Side-chain substitutions in a minibinder against glutathione peroxidase

The starting design is a helical minibinder of 69 residues, set against a surface made mostly of loops on a eukaryotic glutathione peroxidase.

Target sequence: MASQSNTKSVHDFTVKDARGNDVNLADYKGKVLLLVNVASQCGLTNSNYTELNQLYEKYKGKGLEILAFPCNQFGAQEPGTNEEIVEFACTRFKAEFPIFDKVDVNGDNAAPLYKFLKSSKGGLFGDSIKWNFSKFLVDKDGNVVDRYAPTTSPLSIEKDIKKLLDA

Starting design: DEKMKKLFKELMKLAKEGKKEELKKLLKYMMKEGELTDEFWKYMEKNAENEKAFIYLLSVLEEVEKENQ

Here is the predicted structure of the unmutated complex.
């Protein structure tokens, strides 16, 4: 018997890691998740990676995971292969959070996870992702609890992250 | 098509000039009139010559969203 789609959580989805292996997001049950579509060649890249690293360093041991999804849909600012993207993130910013397979976040070919995220938390100006570095915050039970604009700095989300971690 | 181009030019002009309140007013007007479609957003990101002004526009858009929650 199939359940209704509106009862789904992030934990119901499987994504590809940078090597093409399946990752079942149910493995993240009990963790607070920050999901971010990323790009290497954006004016927001340096600040976002720096601050995401700072959040991850501080909270990874307390149950935060940051899930980064490369996306080339905004200004073609993520043209590289998964391997090149991971290498850039690791060498330039020493990113330790996982970077997944490159995805579309808008349009007919958008990753199923992103279709779910957008339907769960939309915006006044529509549900589409507007630029690189949009963020979705997910609680320990897999519920999408908030969405943040590209221009919202990762450190400004810290209060919301702590609230969910302490819950 | 020609309406979309005119609206895009006006949004970018206001963003470049940092005219926040006029930009908010135009964004709210466009939202009310159904002008902020996925096609329009795609056109804007593809045709914005000034990334800094475009990011400012996105920050103003975020501010309008917060005001309406």
């Amino acid at each position: 018997m199939a359940s209704q789609s509106n009862t789904k959580s992030v934990h119901d989805f499987t994504v590809k890691d940078a090597r093409g292996n399946d990752v079942n997001l149910a493995d993240y049950k009990g963790k607070v998740l920050l999901l971010v579509n990323v790009a290497s060649q954006c004016g927001l890249t340096n600040s976002n990676y720096t601050e995401l690293n700072q959040l991850y360093e501080k909270y990874k041991g307390k149950g935060l995971e940051i899930l980064a999804f490369p996306c080339n849909q905004f200004g073609a600012q993520e043209p590289g292969t998964n391997e090149e993207i991971v290498e850039f993130a690791c060498t330039r910013f020493k990113a330790e959070f996982p970077i997944f397979d490159k995805v579309d976040v808008n349009g007919d070919n958008a990753a199923p996870l992103y279709k779910f995220l957008k339907s769960s938390k939309g915006g006044l100006f529509g549900d589409s992702i507007k630029w690189n570095f949009s963020k979705f915050l997910v609680d320990k039970d897999g519920n999408v609890v908030d969405r943040y604009a590209p221009t919202t700095s990762p450190l400004s989300i810290e209060k919301d992250i702590k609230k969910l971690l302490d819950a | 098509d020609e309406k979309m181009k005119k609206l895009f030019k006006e949004l970018m002009k206001l963003a470049k000039e940092g005219k926040k309140e006029e930009l908010k007013k135009l964004l709210k007007y466009m939202m009310k009139e159904g002008e902020l479609t996925d096609e329009f957003w795609k056109y804007m990101e593809k045709n914005a010559e000034n990334e800094k002004a475009f990011i400012y526009l996105l920050s103003v858009l975020e501010e309008v969203e917060k005001e309406n929650q």

All structures and binding outcomes described here are computed, not measured. Residues belong to the binder unless marked as the target's.

Helix 4 supplies most of the interface. At one end, E51 hydrogen-bonds to target Q77 and the backbone of target G43, while I55 meets target L44. Further along, F54 and L58 lie against target W131, and E62 hydrogen-bonds to target T151 and T152. The far end joins helix 2, loop residue L36 and W41 of helix 3 around target L124 and F125.

1. The variant K42→D/N68→L is predicted to bind better and becomes the running best. Position 42, in helix 3, has no lasting target contact before or after. Position 68, at the end of helix 4, still touches target L124, and leucine plausibly suits this nonpolar neighbour better than an amide does, although the two substitutions cannot be credited separately.

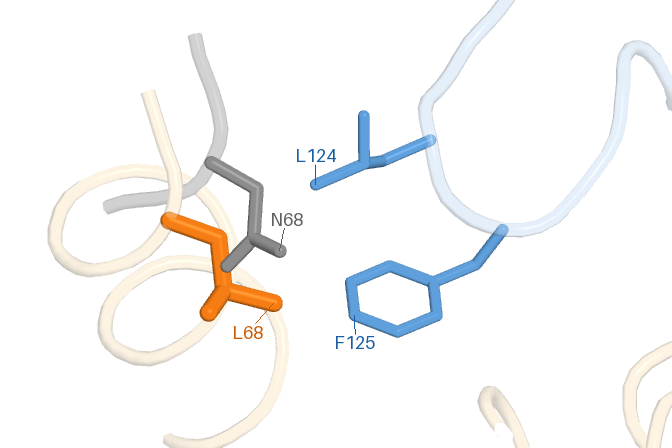
N68→L near target L124 and F125, with the old side chain gray, the new one orange and target residues blue. Here and below, any dashes link polar atoms that lie close in one sampled model; the text follows the consensus of the predictions, so the two can differ.

2. F54→Y is predicted to stabilize the complex and is carried forward. The ring stays against target W131 and gains a hydrogen bond to the backbone of target K130, while E51 also comes to touch target W131. The hydroxyl probably adds a polar anchor without sacrificing aromatic packing.

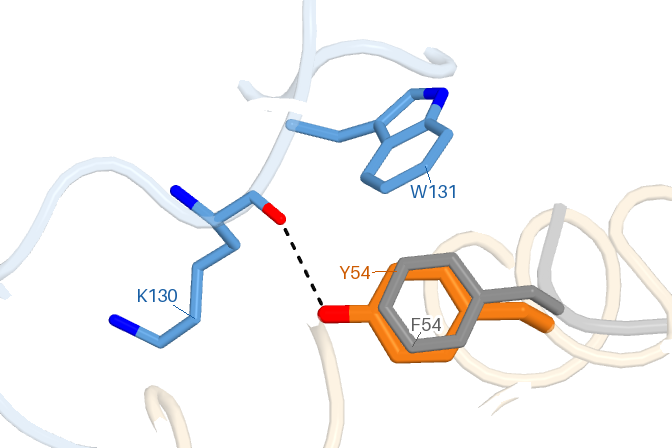
F54→Y beside target K130 and W131.

3. With L58→T, predicted affinity is far lower. Leucine in the middle of helix 4 rests against target K130 and W131, whereas threonine only grazes these and target P150 and T151. Contacts also shift elsewhere, but the likeliest cause is that the shorter, more polar side chain leaves this site underfilled.

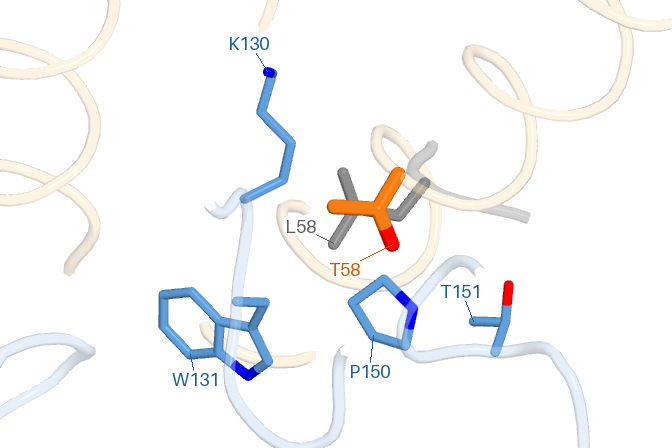
L58→T among target K130, W131, P150 and T151.

4. E65→R/L68→K is predicted to diminish binding. Arginine keeps the glutamate's contact with target L124 and F125 but loses its hydrogen bond to the backbone of target L124. Lysine gives up the contact made by leucine, and E62 loses its hydrogen bonds. Positive charges may suit this hydrophobic patch poorly, though either substitution could be responsible.

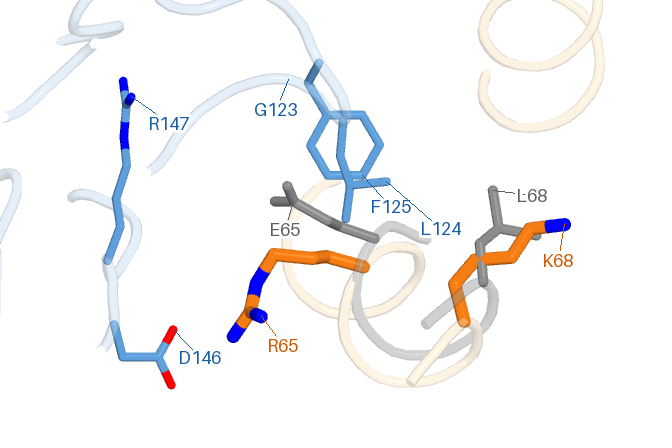
E65→R/L68→K with target G123, L124, F125, D146 and R147.

5. E62→D is predicted to be advantageous and joins the running best. The shorter acid in helix 4 still touches target A149 but no longer hydrogen-bonds to target T151 and T152. The contacts do not explain the gain, but those bonds appear dispensable.

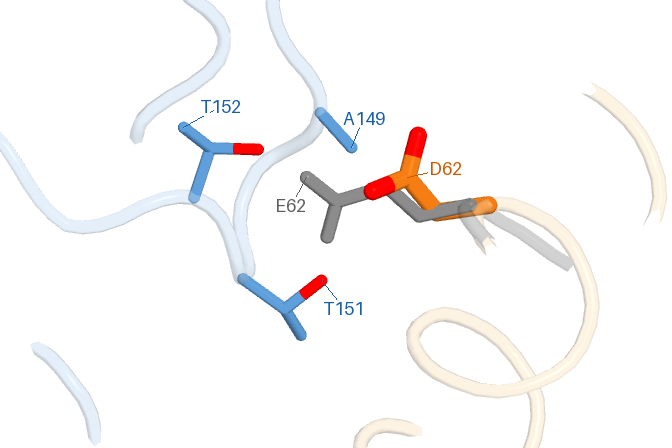
E62→D near target A149, T151 and T152.

6. L58→M/E65→Y is predicted to destabilize the complex severely. Beforehand, L58 lies against target K130 and W131, and E65 bonds to the backbone of target L124. The variant cannot be placed reliably on the target, so its contacts are unknown and neither substitution can be singled out.

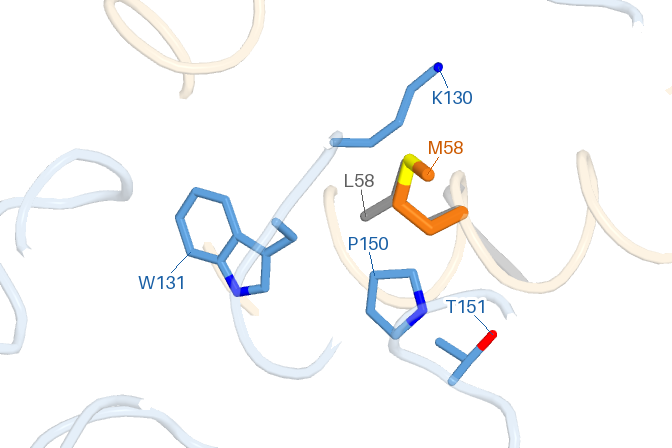
L58→M, with the variant overlaid on the earlier design's pose, beside target K130, W131, P150 and T151.

7. The variant Y54→E is predicted to bind worse. Glutamate still reaches target W131, but the hydrogen bond to the backbone of target K130 disappears, as do contacts from D38 to target D127 and S128. A carboxylate offers neither an aromatic face nor a hydroxyl donor, which probably accounts for the loss.

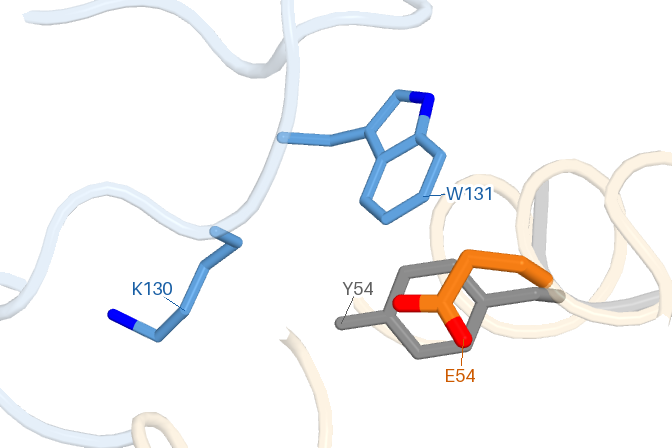
Y54→E beside target K130 and W131.

8. E51→D is predicted to be highly damaging. Aspartate keeps the bond to the backbone of target G43 but loses the bond to target Q77 and the contact with target W131. D38 and L61 also shed contacts. Since the charge is unchanged, the reach of glutamate seems to be what matters.

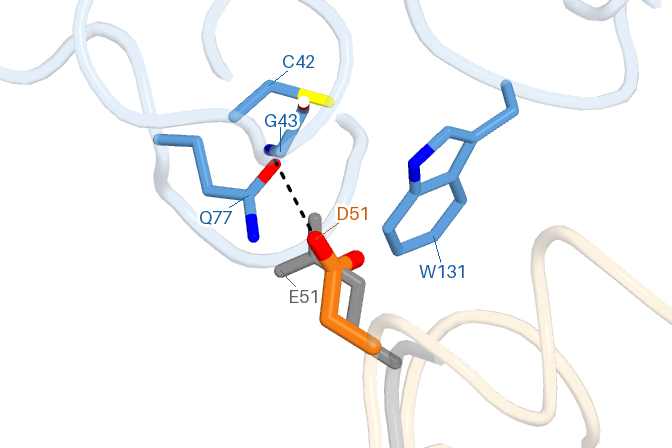
E51→D with target C42, G43, Q77 and W131.

9. E45→A is predicted to boost binding and is retained. Alanine in helix 3 touches target F74 and W131, just as glutamate does. Elsewhere, M31 gains contact with target L124 and D38 loses a backbone bond to target D127. A small nonpolar group may be favored because it avoids holding a charge against aromatic rings.

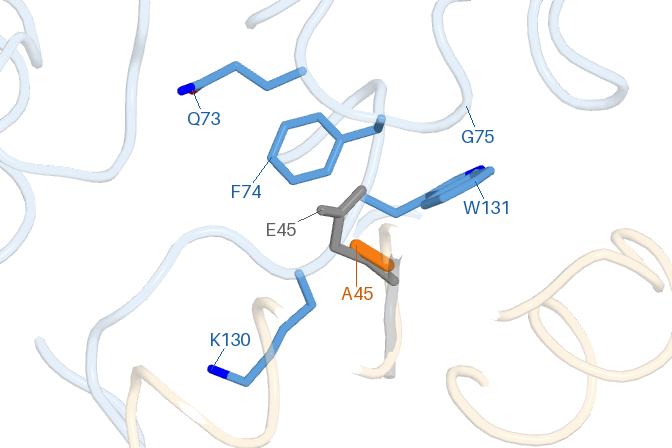
E45→A near target Q73, F74, G75, K130 and W131.

10. K25→A/L61→A is predicted to be tolerated, with no clear gain, and is not carried forward. Position 25, in helix 2, makes no persistent target contact in either form. In helix 4, alanine at 61 still meets target F125, suggesting that the bulk of leucine is not required there.

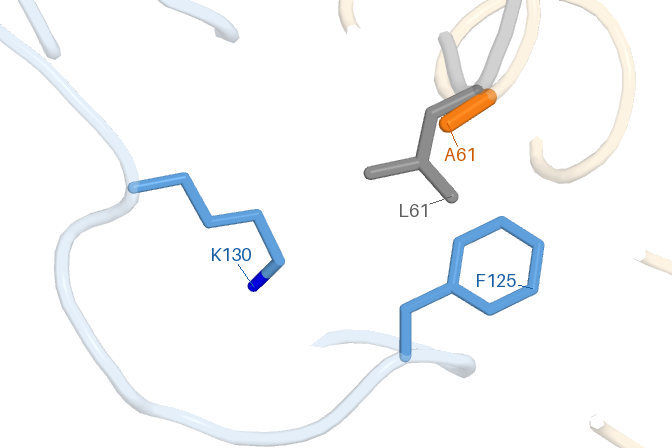
L61→A beside target F125 and K130.

11. For D38→Y/A45→L, predicted affinity is lower. In helix 3, D38 only brushes target D127 and S128, whereas tyrosine lies against target S128 and bonds to the backbone of target G107. Leucine keeps the contacts of alanine with target F74 and W131. These contacts do not explain the decline, though added bulk at either position could contribute.

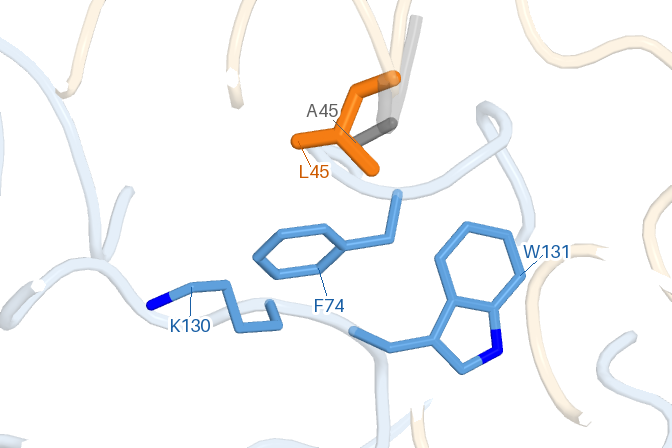
A45→L with target F74, K130 and W131.

12. L58→I leaves predicted affinity about the same, and the running best keeps leucine. Isoleucine still touches target K130 but trades target W131 for target P150 and T151. It branches like threonine, so the earlier loss with threonine more likely reflects size or polarity than branching.

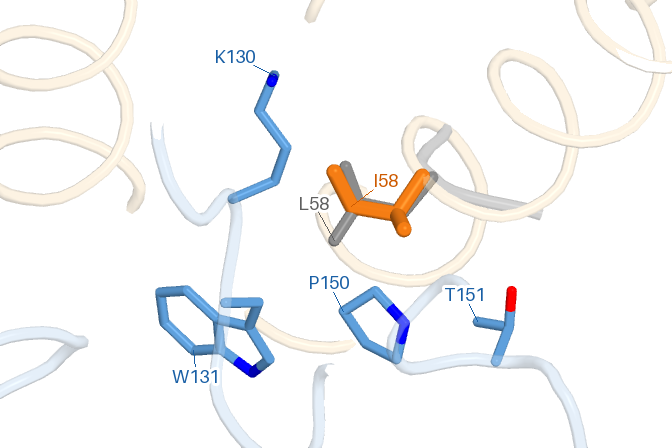
L58→I among target K130, W131, P150 and T151.

13. E51→I/I55→M is predicted to destabilize the complex. Isoleucine touches target W131, but its side chain cannot hydrogen-bond to target G43 or Q77. Position 55 moves from target L44 to target W131 and T151, while L58 loses contact with target W131. The missing polar bonds are a plausible cause, consistent with E51→D, although methionine may share the responsibility.

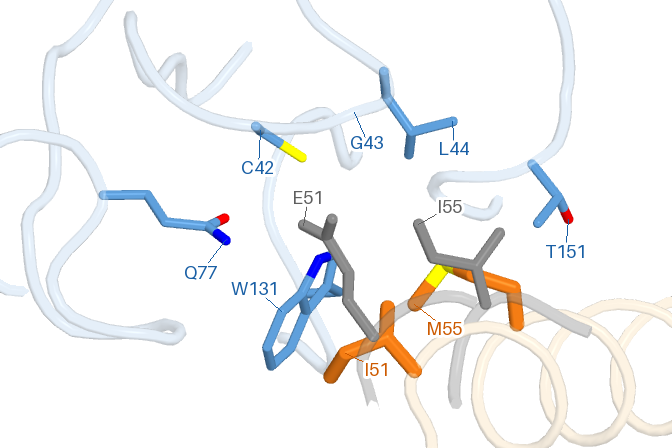
E51→I/I55→M with target C42, G43, L44, Q77, W131 and T151.

14. L36→I is predicted to be neutral for binding and is not adopted. Both isomers reach target F125 from the binder's loop, which suggests that either hydrophobic shape serves here.

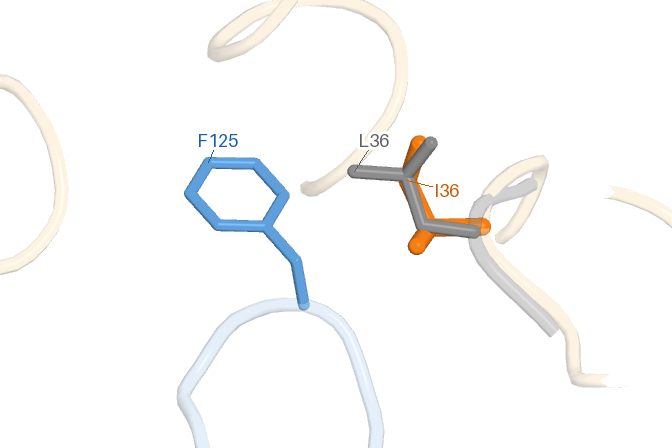
L36→I beside target F125.

15. The variant L58→Y/E65→V is predicted to bind far worse. It replaces the leucine that meets target K130 and W131 and the glutamate that bonds to the backbone of target L124, and no dependable binding arrangement emerges. Crowding by tyrosine and the inability of valine to make that bond are both possible causes.

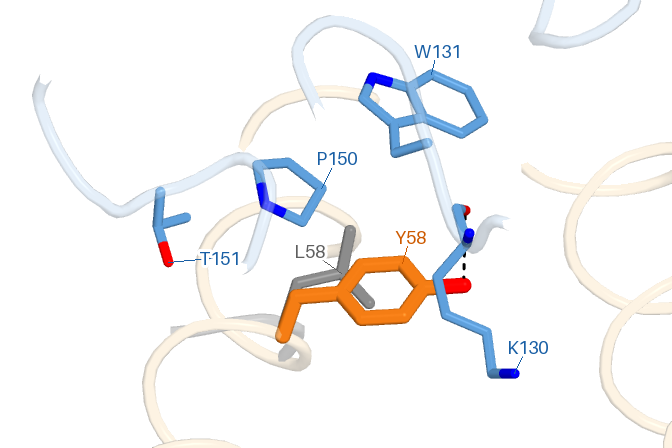
L58→Y, with the variant superposed on the earlier design's pose, near target K130, W131, P150 and T151.

16. With M31→F/L61→A, predicted affinity is higher, and both substitutions are kept. Phenylalanine in helix 2 takes over the contacts of methionine with target L124 and F125, and position 61 still touches target F125. D38 gains contact with target G126 and a backbone bond to target D127, despite nearing that residue's like charge. The neutral result of K25→A/L61→A hints that aromatic packing by F31 helps, perhaps using room left by alanine, but M31→F is not tested alone.

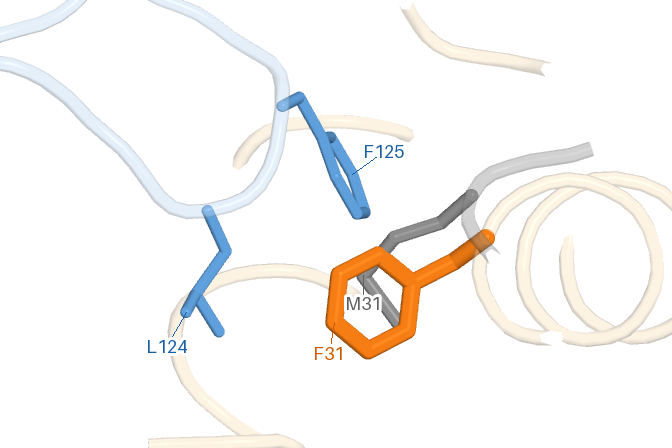
M31→F beside target L124 and F125.

The overall best design carries M31→F/K42→D/E45→A/F54→Y/L61→A/E62→D/N68→L. It is predicted to bind far better than the start, and its interface is modelled with confidence. In this complex, D38 and D42 both hydrogen-bond to target S128.

Final design: DEKMKKLFKELMKLAKEGKKEELKKLLKYMFKEGELTDEFWDYMAKNAENEKAYIYLLSVADEVEKELQ

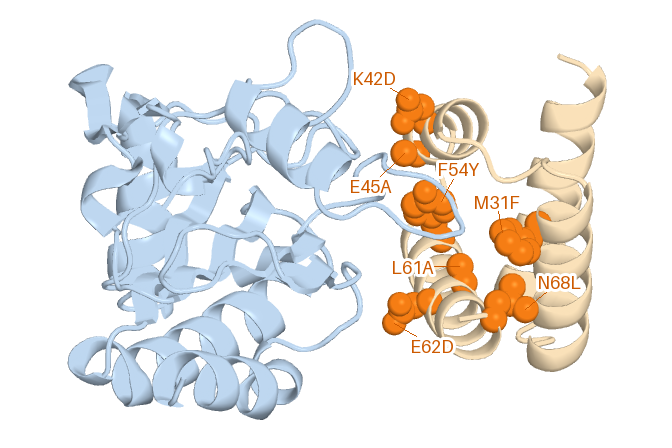
The whole final complex, with the target pale blue, the binder pale orange and side chains that differ from the start as orange spheres.

The predictions favor a binder that covers two hydrophobic sites and anchors itself beside them with hydrogen bonds. Target L124 and F125 take a largely nonpolar surround of F31, L36, W41, A61, V64 and L68, with E65 bonding to the target backbone. Around target W131, the preferred residues are a small alanine at 45, a tyrosine at 54 that both packs and hydrogen-bonds, and leucine or isoleucine at 58. The best length for an acid depends on its site: glutamate at 51 reaches both target G43 and Q77, whereas the shorter aspartate is favored at 62.

The predictions argue against shortening E51, putting an acid at 54 or placing a small polar residue at 58. From paired substitutions only, they also disfavor positive charges at 65 and 68, added bulk at 38 and 45, isoleucine at 51 with methionine at 55, and replacing L58 and E65 together.